# Nanobody design against a Bacteroidota response regulator transcription factor

Target sequence: MAELQFSLTERERDILLLIRLGKSNKEIAADLDVSVNTVKTHMRNLFTKLKVNNRTQASHMAEYLVEK

Starting nanobody (both chains numbered sequentially): QVQLQESGGGLVQPGGSLRLSCAASGSISGINRLGWYRQDPGKGRELVALIFPGGSIAYAGSVKGRFTISRDNAKNTVYLEMSSLKPEDTAVYYCNARKRVSDFDYDDFWGQGTQVTVSS

Backbone model:
């Protein structure tokens, strides 16, 4: 778990946090002032690093990486 | 480029309350996250609370239900209302602003810190 946390960029950490909070890609884009396509790019990289395939799995992983 | 000035720290008894303030000035356009971190001597900074421009808010589990982050956009100021304070909340509290540089990069700015001490 700590090694996965080291591999995430800080932008990826912000996106993971917002996914955990139940935010849509559009809401994440607005919160980070980036395009929706950029959010999707960050999410793809994030999912690869977490070894997950979808938002539901990523949200579950967020419960173990950051306290809510 | 971005200047952050914290205030409101001090000495308080357990169970007490404090309100921290952080005023942002300078090149503040593009700030897309404001928050509070805290640090004990010899440890890394730990997240306390974050607020995003869209209104999304996150808290560390240890402070959820006791601390409230809020923002006054007209004053470019972020607040941390701290209640039911415990000795383990003793730390230097730092304001953080994250400014968008590009779709993939950002700059973090930090204040100088304000001491909060919870002790009898």
């Amino acid at each position: 778990m700590a090694e996965l946390q080291f591999s995430l960029t800080e932008r990826e950490r912000d996106i993971l946090l917002l996914i955990r909070l139940g935010k849509s890609n559009k809401e994440i884009a607005a919160d980070l002032d980036v395009s929706v396509n950029t959010v999707k790019t960050h999410m793809r990289n994030l999912f690869t690093k977490l070894k997950v395939n979808n938002r539901t799995q990523a949200s579950h992983m967020a419960e173990y990486l950051v306290e809510k | 480029q971005v200047q952050l000035q914290e205030s409101g720290g001090g000495l308080v008894q357990p169970g007490g309350s404090l309100r921290l303030s952080c005023a942002a000035s300078g090149s503040i356009s593009g700030i897309n996250r404001l928050g509070w971190y805290r640090q004990d001597p010899g440890k890394g900074r730990e997240l306390v609370a974050l607020i995003f421009p869209g209104g999304s808010i996150a808290y560390a589990g240890s402070v959820k239900g006791r601390f409230t982050i809020s923002r006054d956009n007209a004053k470019n100021t972020v607040y941390l209302e701290m209640s039911s304070l415990k000795p383990e909340d003793t730390a230097v509290y730092y304001c953080n602003a994250r400014k968008r540089v590009s779709d993939f990069d950002y700059d973090d700015f930090w204040g100088q810190g304000t001491q909060v001490t919870v002790s009898s």

All structures here are computed, so every effect on binding is a prediction rather than a measurement.

## 1. Phe52→Leu, Gly54→Leu, Asp103→Tyr

Swapping nanobody Phe52→Leu and Gly54→Leu in CDR2 and Asp103→Tyr in CDR3 is predicted to impair binding severely. In the starting design, Phe52 lies against target Asp14, Leu18, Asp31 and Leu32, the Gly54 backbone hydrogen-bonds to target Asp31, and Asp103 hydrogen-bonds to target Thr38 and, through its backbone, His42. The variant has no reliable pose, so the damage cannot be traced to one swap. The starting design remains the running best.

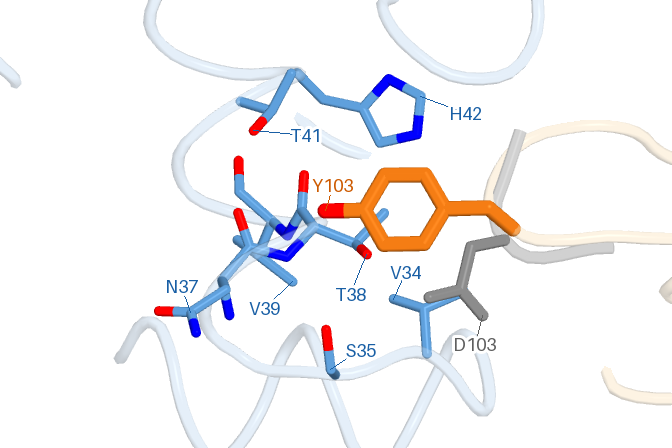
Asp103→Tyr overlaid on the earlier pose near target Val34, Thr38 and His42, with the old side chain gray, the new one orange and target residues blue. Dashes in these pictures mark polar contacts in a single prediction; the discussion ignores those that don't recur across predictions.

## 2. Asn32→Ile, Phe52→Ile, Ala58→Val

With Asn32→Ile, Phe52→Ile and Ala58→Val, the design underperforms badly in silico. Asn32 in CDR1 originally hydrogen-bonds to the backbone of target Leu32, while Ala58 in CDR2 only grazes target Leu17 and Leu21. Again no dependable pose emerges. Both designs so far replace the Phe52 ring with an aliphatic group, a possible common cause.

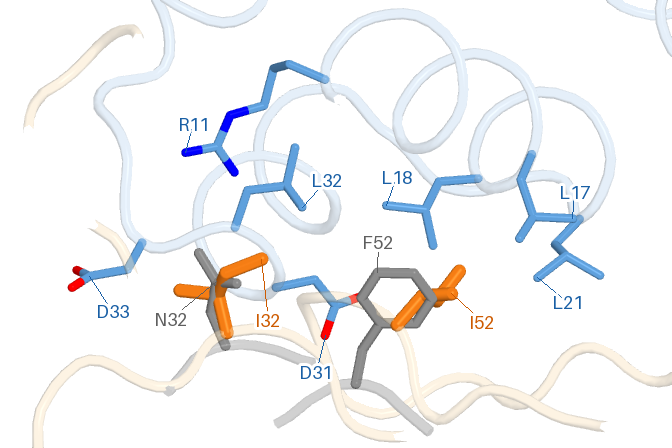
Phe52→Ile and Asn32→Ile overlaid on the earlier pose near target Leu18, Asp31 and Leu32.

## 3. Arg33→Val

Arg33→Val in CDR1 leaves predicted affinity essentially unchanged. The salt bridge to target Asp14 gives way to a faint contact, and nanobody Asn32 loses its hold on target Leu32, while the CDR2 backbone gains hydrogen bonds to target Asp31. The bridge appears dispensable, perhaps because nanobody Arg98 also pairs with that aspartate. The running best keeps Arg33.

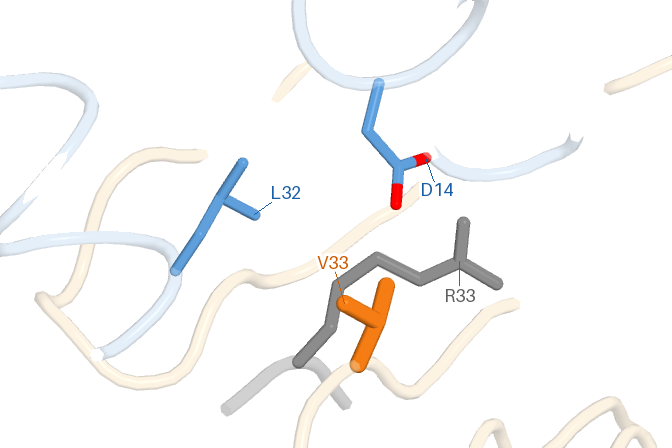
Arg33→Val beside target Asp14 and Leu32.

## 4. Gly54→Arg, Ala58→Leu, Asp103→Phe

Together, Gly54→Arg, Ala58→Leu and Asp103→Phe are expected to reduce affinity sharply. Each adds bulk: Gly54 borders target Asp31, Ala58 faces target Leu17 and Leu21, and Asp103 rests on target Val34 and Thr38. Crowding is plausible, but without a credible pose it remains a guess. None of the swaps is kept.

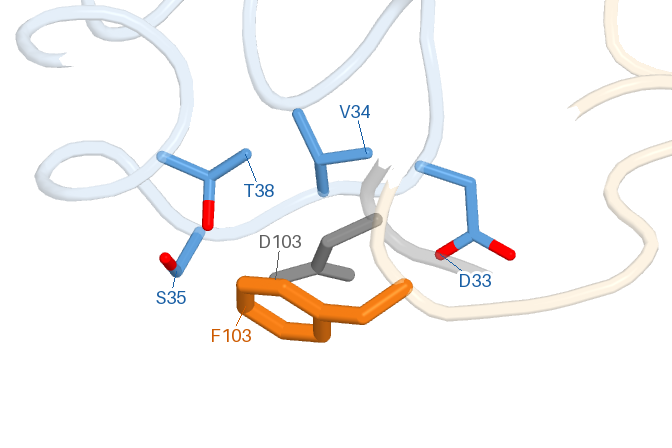
Asp103→Phe overlaid on the earlier pose near target Val34 and Thr38.

## 5. Phe52→Arg

On its own, Phe52→Arg is predicted to impair binding greatly. The ring's contacts with target Asp14, Leu18, Asp31 and Leu32 are replaced by no trustworthy pose at all. Although the two aspartates could attract an arginine, the leucines probably need a nonpolar face to cover them. Phe52 stays.

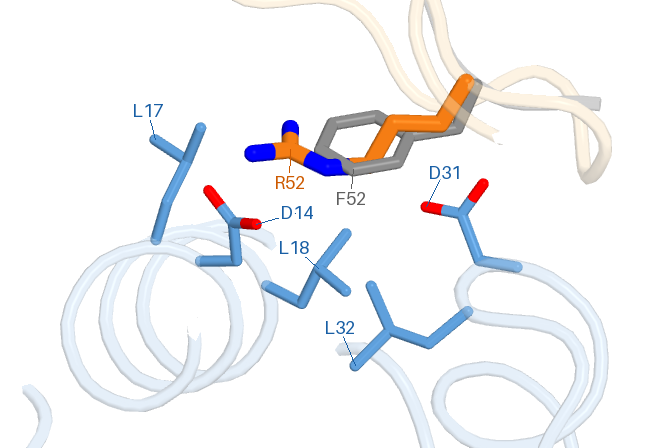
Phe52→Arg among target Asp14, Leu18, Asp31 and Leu32.

## 6. Ala58→Val, Tyr106→Val

The design carrying Ala58→Val and Tyr106→Val outperforms the running best in silico. Val58 settles against target Leu17 and Leu21, which alanine scarcely reaches. In CDR3, Val106 keeps the tyrosine's contacts with target Glu10 and Arg11. Better coverage of the two helical leucines is a reasonable explanation, though the swaps are not tested separately. Both carry forward into the new running best.

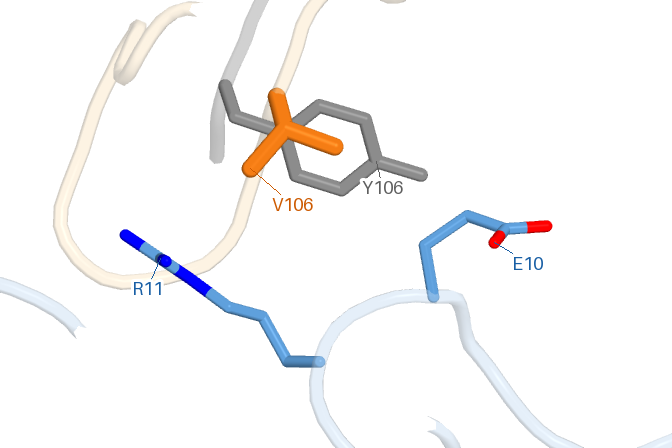
Tyr106→Val next to target Glu10 and Arg11.

## 7. Asn32→Ile, Ser56→Thr, Arg100→Asn

Combining Asn32→Ile, Ser56→Thr and Arg100→Asn is expected to enhance affinity. Ile32 makes a hydrophobic contact with target Leu32, which the asparagine only brushes in the running best. Thr56 in CDR2 retains the serine's hydrogen bond to target Asp31 and adds one to Lys23 in a target loop.

In CDR3, Arg100 forms a salt bridge with target Asp33 but sits near the like charge of target Arg11. Neutral Asn100 trades the bridge for hydrogen bonds to that arginine and to the backbone of target Leu32, keeping the bond to the Asp33 backbone. Any of these changes may contribute, and all three join the running best.

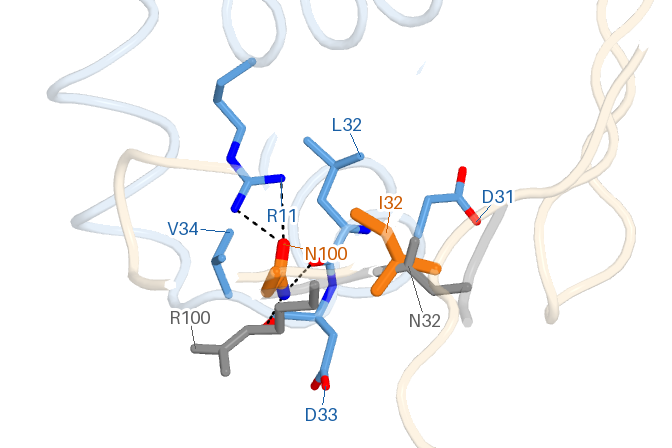
Arg100→Asn and Asn32→Ile near target Arg11, Leu32 and Asp33.

## 8. Phe52→Tyr

Phe52→Tyr performs on a par with the running best in silico. The ring still covers target Leu18, Asp31 and Leu32, and the tyrosine adds a hydrogen bond to target Asp14, while nanobody Arg33 loses some contact with that residue. Keeping a six-membered aromatic ring seems to matter more than the extra bond. The swap is not adopted.

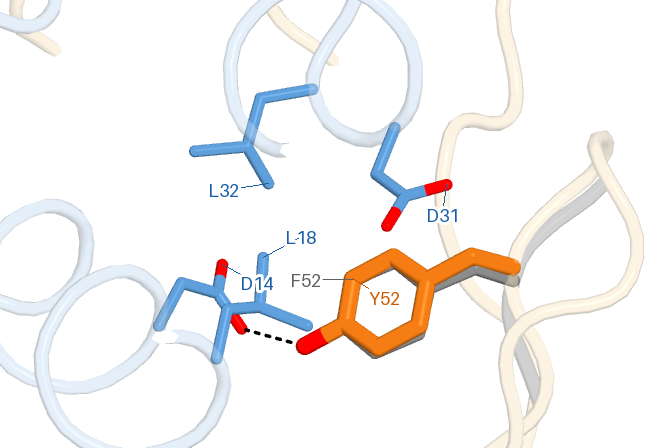
Phe52→Tyr with target Asp14, Leu18, Asp31 and Leu32.

## 9. Arg33→Gln, Phe104→Ser, Val106→Ser

A steep drop in affinity is expected from Arg33→Gln, Phe104→Ser and Val106→Ser. Gln33 gives up the salt bridge to target Asp14, Ser104 in CDR3 no longer covers target Thr41 and His42, and Ser106 hardly reaches target Glu10. Since design 3 tolerates losing the bridge, suspicion falls on the two serines, which strip nonpolar surface from CDR3. The running best stands.

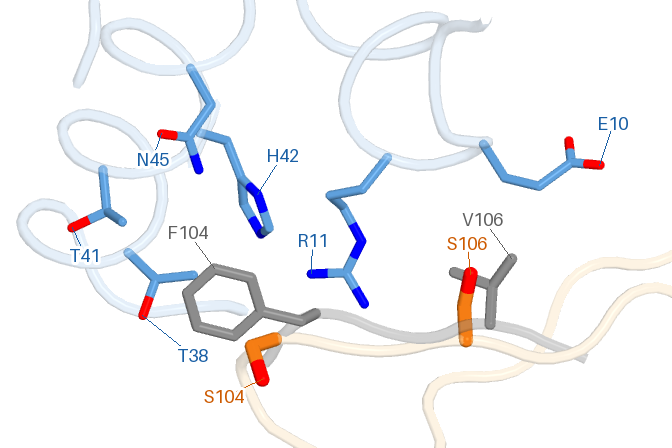
Phe104→Ser and Val106→Ser near target Glu10, Arg11, Thr41 and His42.

## 10. Asp103→Ala

Asp103→Ala is predicted to have little effect on binding. Alanine loses the hydrogen bond and close contact with target Thr38 but preserves the backbone hydrogen bond to target His42. This suggests that the main chain does the more useful work here. Asp103 is retained.

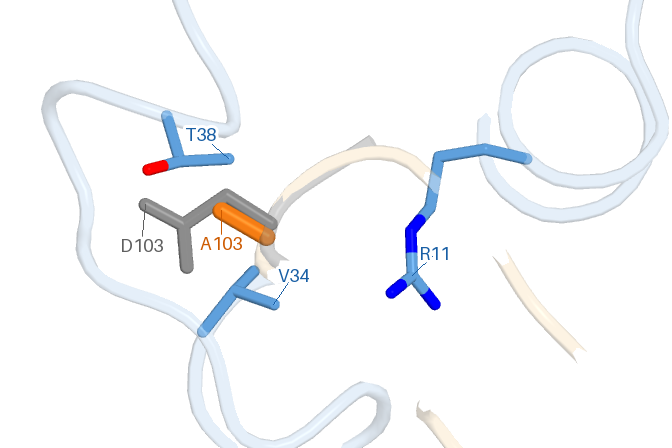
Asp103→Ala near target Arg11, Val34 and Thr38.

## 11. Phe52→His, Tyr59→Trp

The pair Phe52→His and Tyr59→Trp underperforms by a wide margin in silico. Phe52 covers target Leu18, Asp31 and Leu32, whereas Tyr59 in CDR2 has no consistent target contact, and the variant finds no convincing pose. A smaller, more polar ring may suit the leucines poorly, though an indirect effect of Trp59 cannot be excluded. Both swaps are dropped.

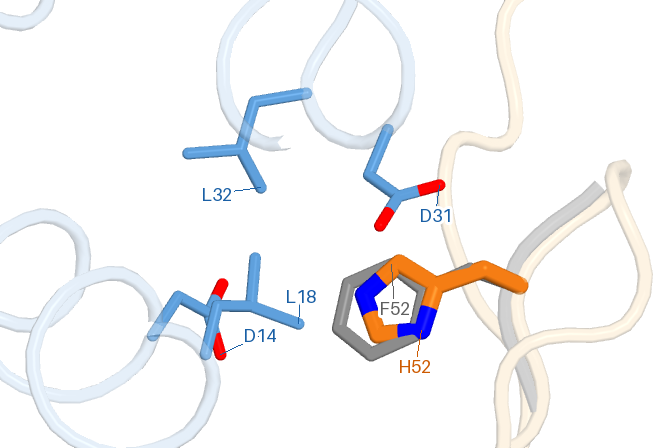
Phe52→His overlaid on the earlier pose near target Asp14, Leu18, Asp31 and Leu32.

## 12. Pro53→Leu

Pro53→Leu in CDR2 is predicted to improve binding. Proline only skims target Asp31, while leucine reaches Asp33 in the adjoining target loop. The backbones of nanobody Gly54 and Gly55 gain hydrogen bonds to target Asp31, and Phe52 regains contact with target Asp14, although Thr56 loses its bond to target Lys23. Removing the rigid proline may let CDR2 settle more closely around the aspartate. This design becomes the running best.

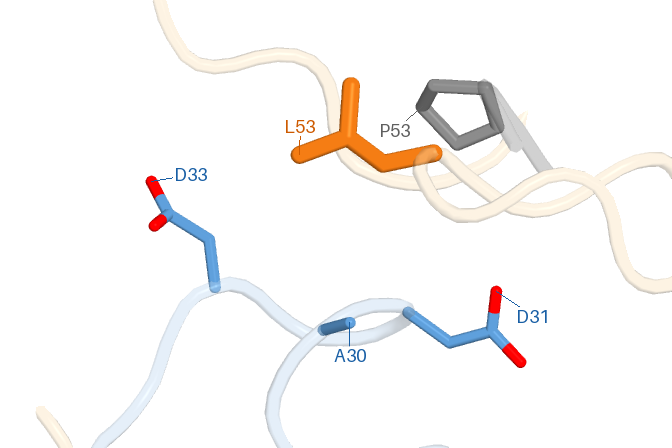
Pro53→Leu near target Ala30, Asp31 and Asp33.

## 13. Ile32→Lys, Thr56→His, Asp103→Leu

Introducing Ile32→Lys, Thr56→His and Asp103→Leu is expected to reduce affinity substantially. Lys32 leaves target Leu32 for a salt bridge with target Asp33. His56 reaches target Glu27 but loses the threonine's contact with target Leu18 and its backbone bond to target Asp31. Leu103 keeps its backbone bonds while dropping the hydrogen bond to target Thr38. The new salt bridge may be a poor trade for uncovering two leucines, but no swap is isolated and none is kept.

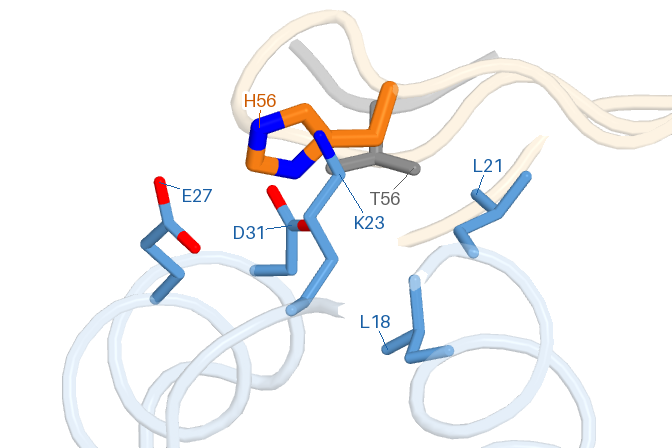
Thr56→His among target Leu18, Lys23, Glu27 and Asp31.

## 14. Phe104→Thr, Val106→Trp, Asp108→Asn

With the CDR3 swaps Phe104→Thr, Val106→Trp and Asp108→Asn, the design underperforms heavily in silico. Thr104 loses the ring's contacts with target Thr41 and His42. Trp106 meets target Glu10 and Arg11 more fully than valine does, and Asn108 removes a like charge near that glutamate, yet these apparent gains do not rescue the design. As in design 9, a small polar residue at 104 is a likely contributor. The running best is unchanged.

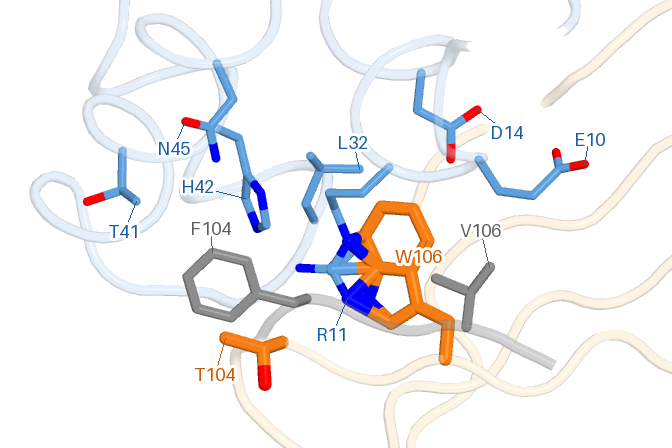
Val106→Trp and Phe104→Thr near target Glu10, Arg11, Thr41 and His42.

## 15. Ile32→Tyr, Phe52→Arg

Ile32→Tyr with Phe52→Arg is predicted to impair binding strongly. Tyr32 stays against target Leu32 and adds a hydrogen bond to target Asp14. Arg52 forms a salt bridge with the same aspartate but loses the ring's contact with target Leu32. Together with design 5, this suggests that charge pairing cannot substitute for the aromatic ring. Neither swap carries forward.

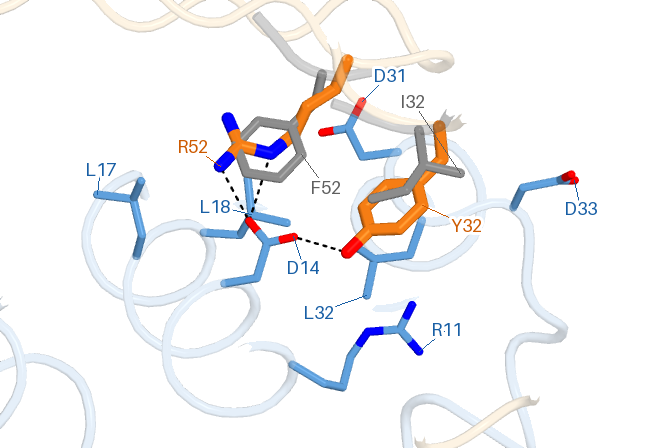
Phe52→Arg and Ile32→Tyr around target Asp14, Leu18, Asp31 and Leu32.

## 16. Leu53→Lys, Gly54→Thr, Phe104→Val

Expected affinity holds roughly steady with Leu53→Lys, Gly54→Thr and Phe104→Val. Lys53 loses contact with target Asp33, Thr54 touches and hydrogen-bonds to target Asp31, and Val104 keeps contact with target His42 but not Thr41. Valine is close to threonine in size, so the contrast with design 14 hints that nonpolar character matters more than bulk at 104, although the accompanying swaps differ. The running best is retained.

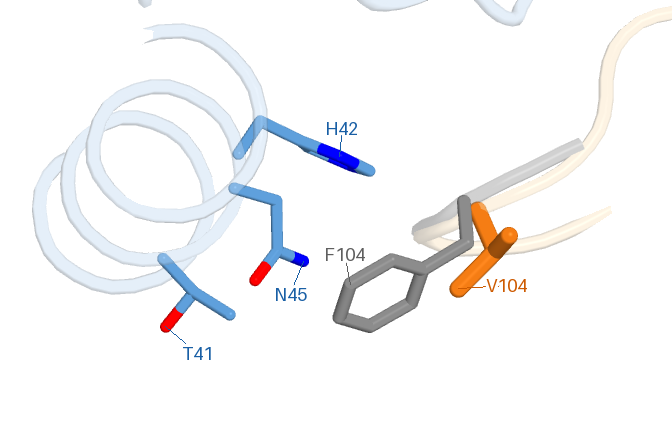
Phe104→Val facing target Thr41, His42 and Asn45.

## 17. Phe104→Trp

Phe104→Trp makes no appreciable difference in silico. Tryptophan lies against target Thr41 and His42 just as phenylalanine does. This stretch of helix apparently accommodates a larger ring without offering it new partners, and Phe104 stays.

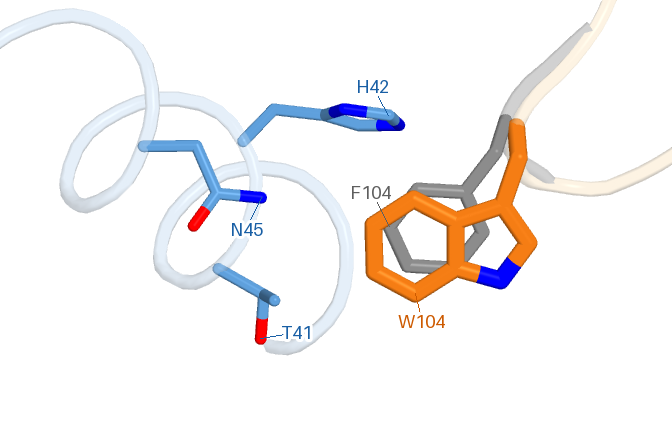
Phe104→Trp beside target Thr41, His42 and Asn45.

## 18. Leu53→Ala, Thr56→Ser, Asn100→Arg

Leu53→Ala, Thr56→Ser and Asn100→Arg together leave predicted binding about level. Ala53 no longer reaches target Asp33. Ser56 keeps both hydrogen bonds to target Asp31 but loses contact with target Leu18 and Lys23. Arg100 restores the salt bridge to target Asp33 along with the like charge near target Arg11. New contacts, including nanobody Val58 with target Leu17, may offset the losses. The tie cautions against crediting design 7 to Thr56 or Asn100 alone, and the swaps are not adopted.

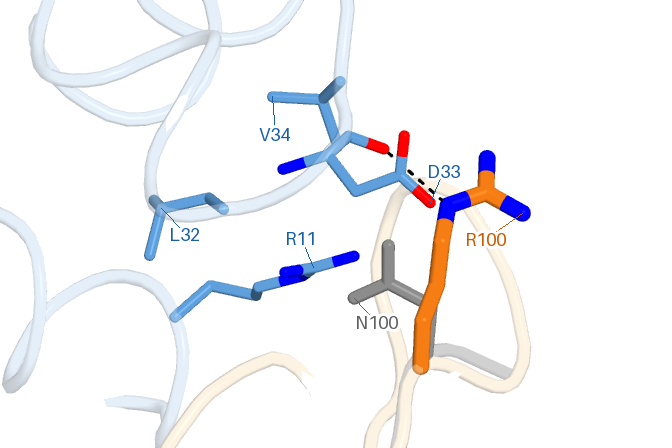
Asn100→Arg near target Arg11, Leu32 and Asp33.

## Final design and what the target wants

Design 12 is the overall best, carrying Asn32→Ile, Pro53→Leu, Ser56→Thr, Ala58→Val, Arg100→Asn and Tyr106→Val. It far outperforms the starting nanobody in silico, and its interface is modeled with confidence.

Final sequence: QVQLQESGGGLVQPGGSLRLSCAASGSISGIIRLGWYRQDPGKGRELVALIFLGGTIVYAGSVKGRFTISRDNAKNTVYLEMSSLKPEDTAVYYCNARKNVSDFDVDDFWGQGTQVTVSS

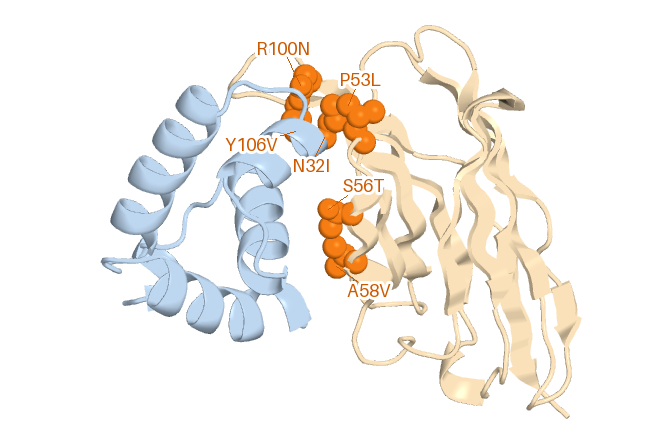
The whole final complex, with the target pale blue, the nanobody pale orange and side chains that differ from the start as orange spheres.

The predictions favor nonpolar cover for the target's leucines. The clearest requirement is Phe or Tyr at nanobody position 52, over target Leu18 and Leu32. Ile32 adds contact with target Leu32. Val58 belongs to an improved design, although its contacts with target Leu17 and Leu21 do not persist firmly in the final model.

Around target Asp31, the models favor hydrogen bonds from the backbone of nanobody residues 54 to 56, with Thr or Ser at 56. Leu53 in place of proline is the only gain shown by a single swap, though Ala and Lys are tolerated there in combinations.

In CDR3, the favored residue at 104 is hydrophobic, whether Phe, Trp or Val, facing target His42. Position 103 seems to act mainly through its backbone, and position 100 accepts Asn or Arg to bond with the backbone of target Asp33. Arg98 pairs with target Glu10 and Asp14 but is never varied, so its importance is untested.

The predictions argue most directly against Arg at 52. They also disfavor Leu, Ile or His at 52, Ser or Thr at 104, and bulky residues at 103, though these appear only alongside other swaps. Above all, they discourage giving up hydrophobic contact with the target's leucines to gain a salt bridge.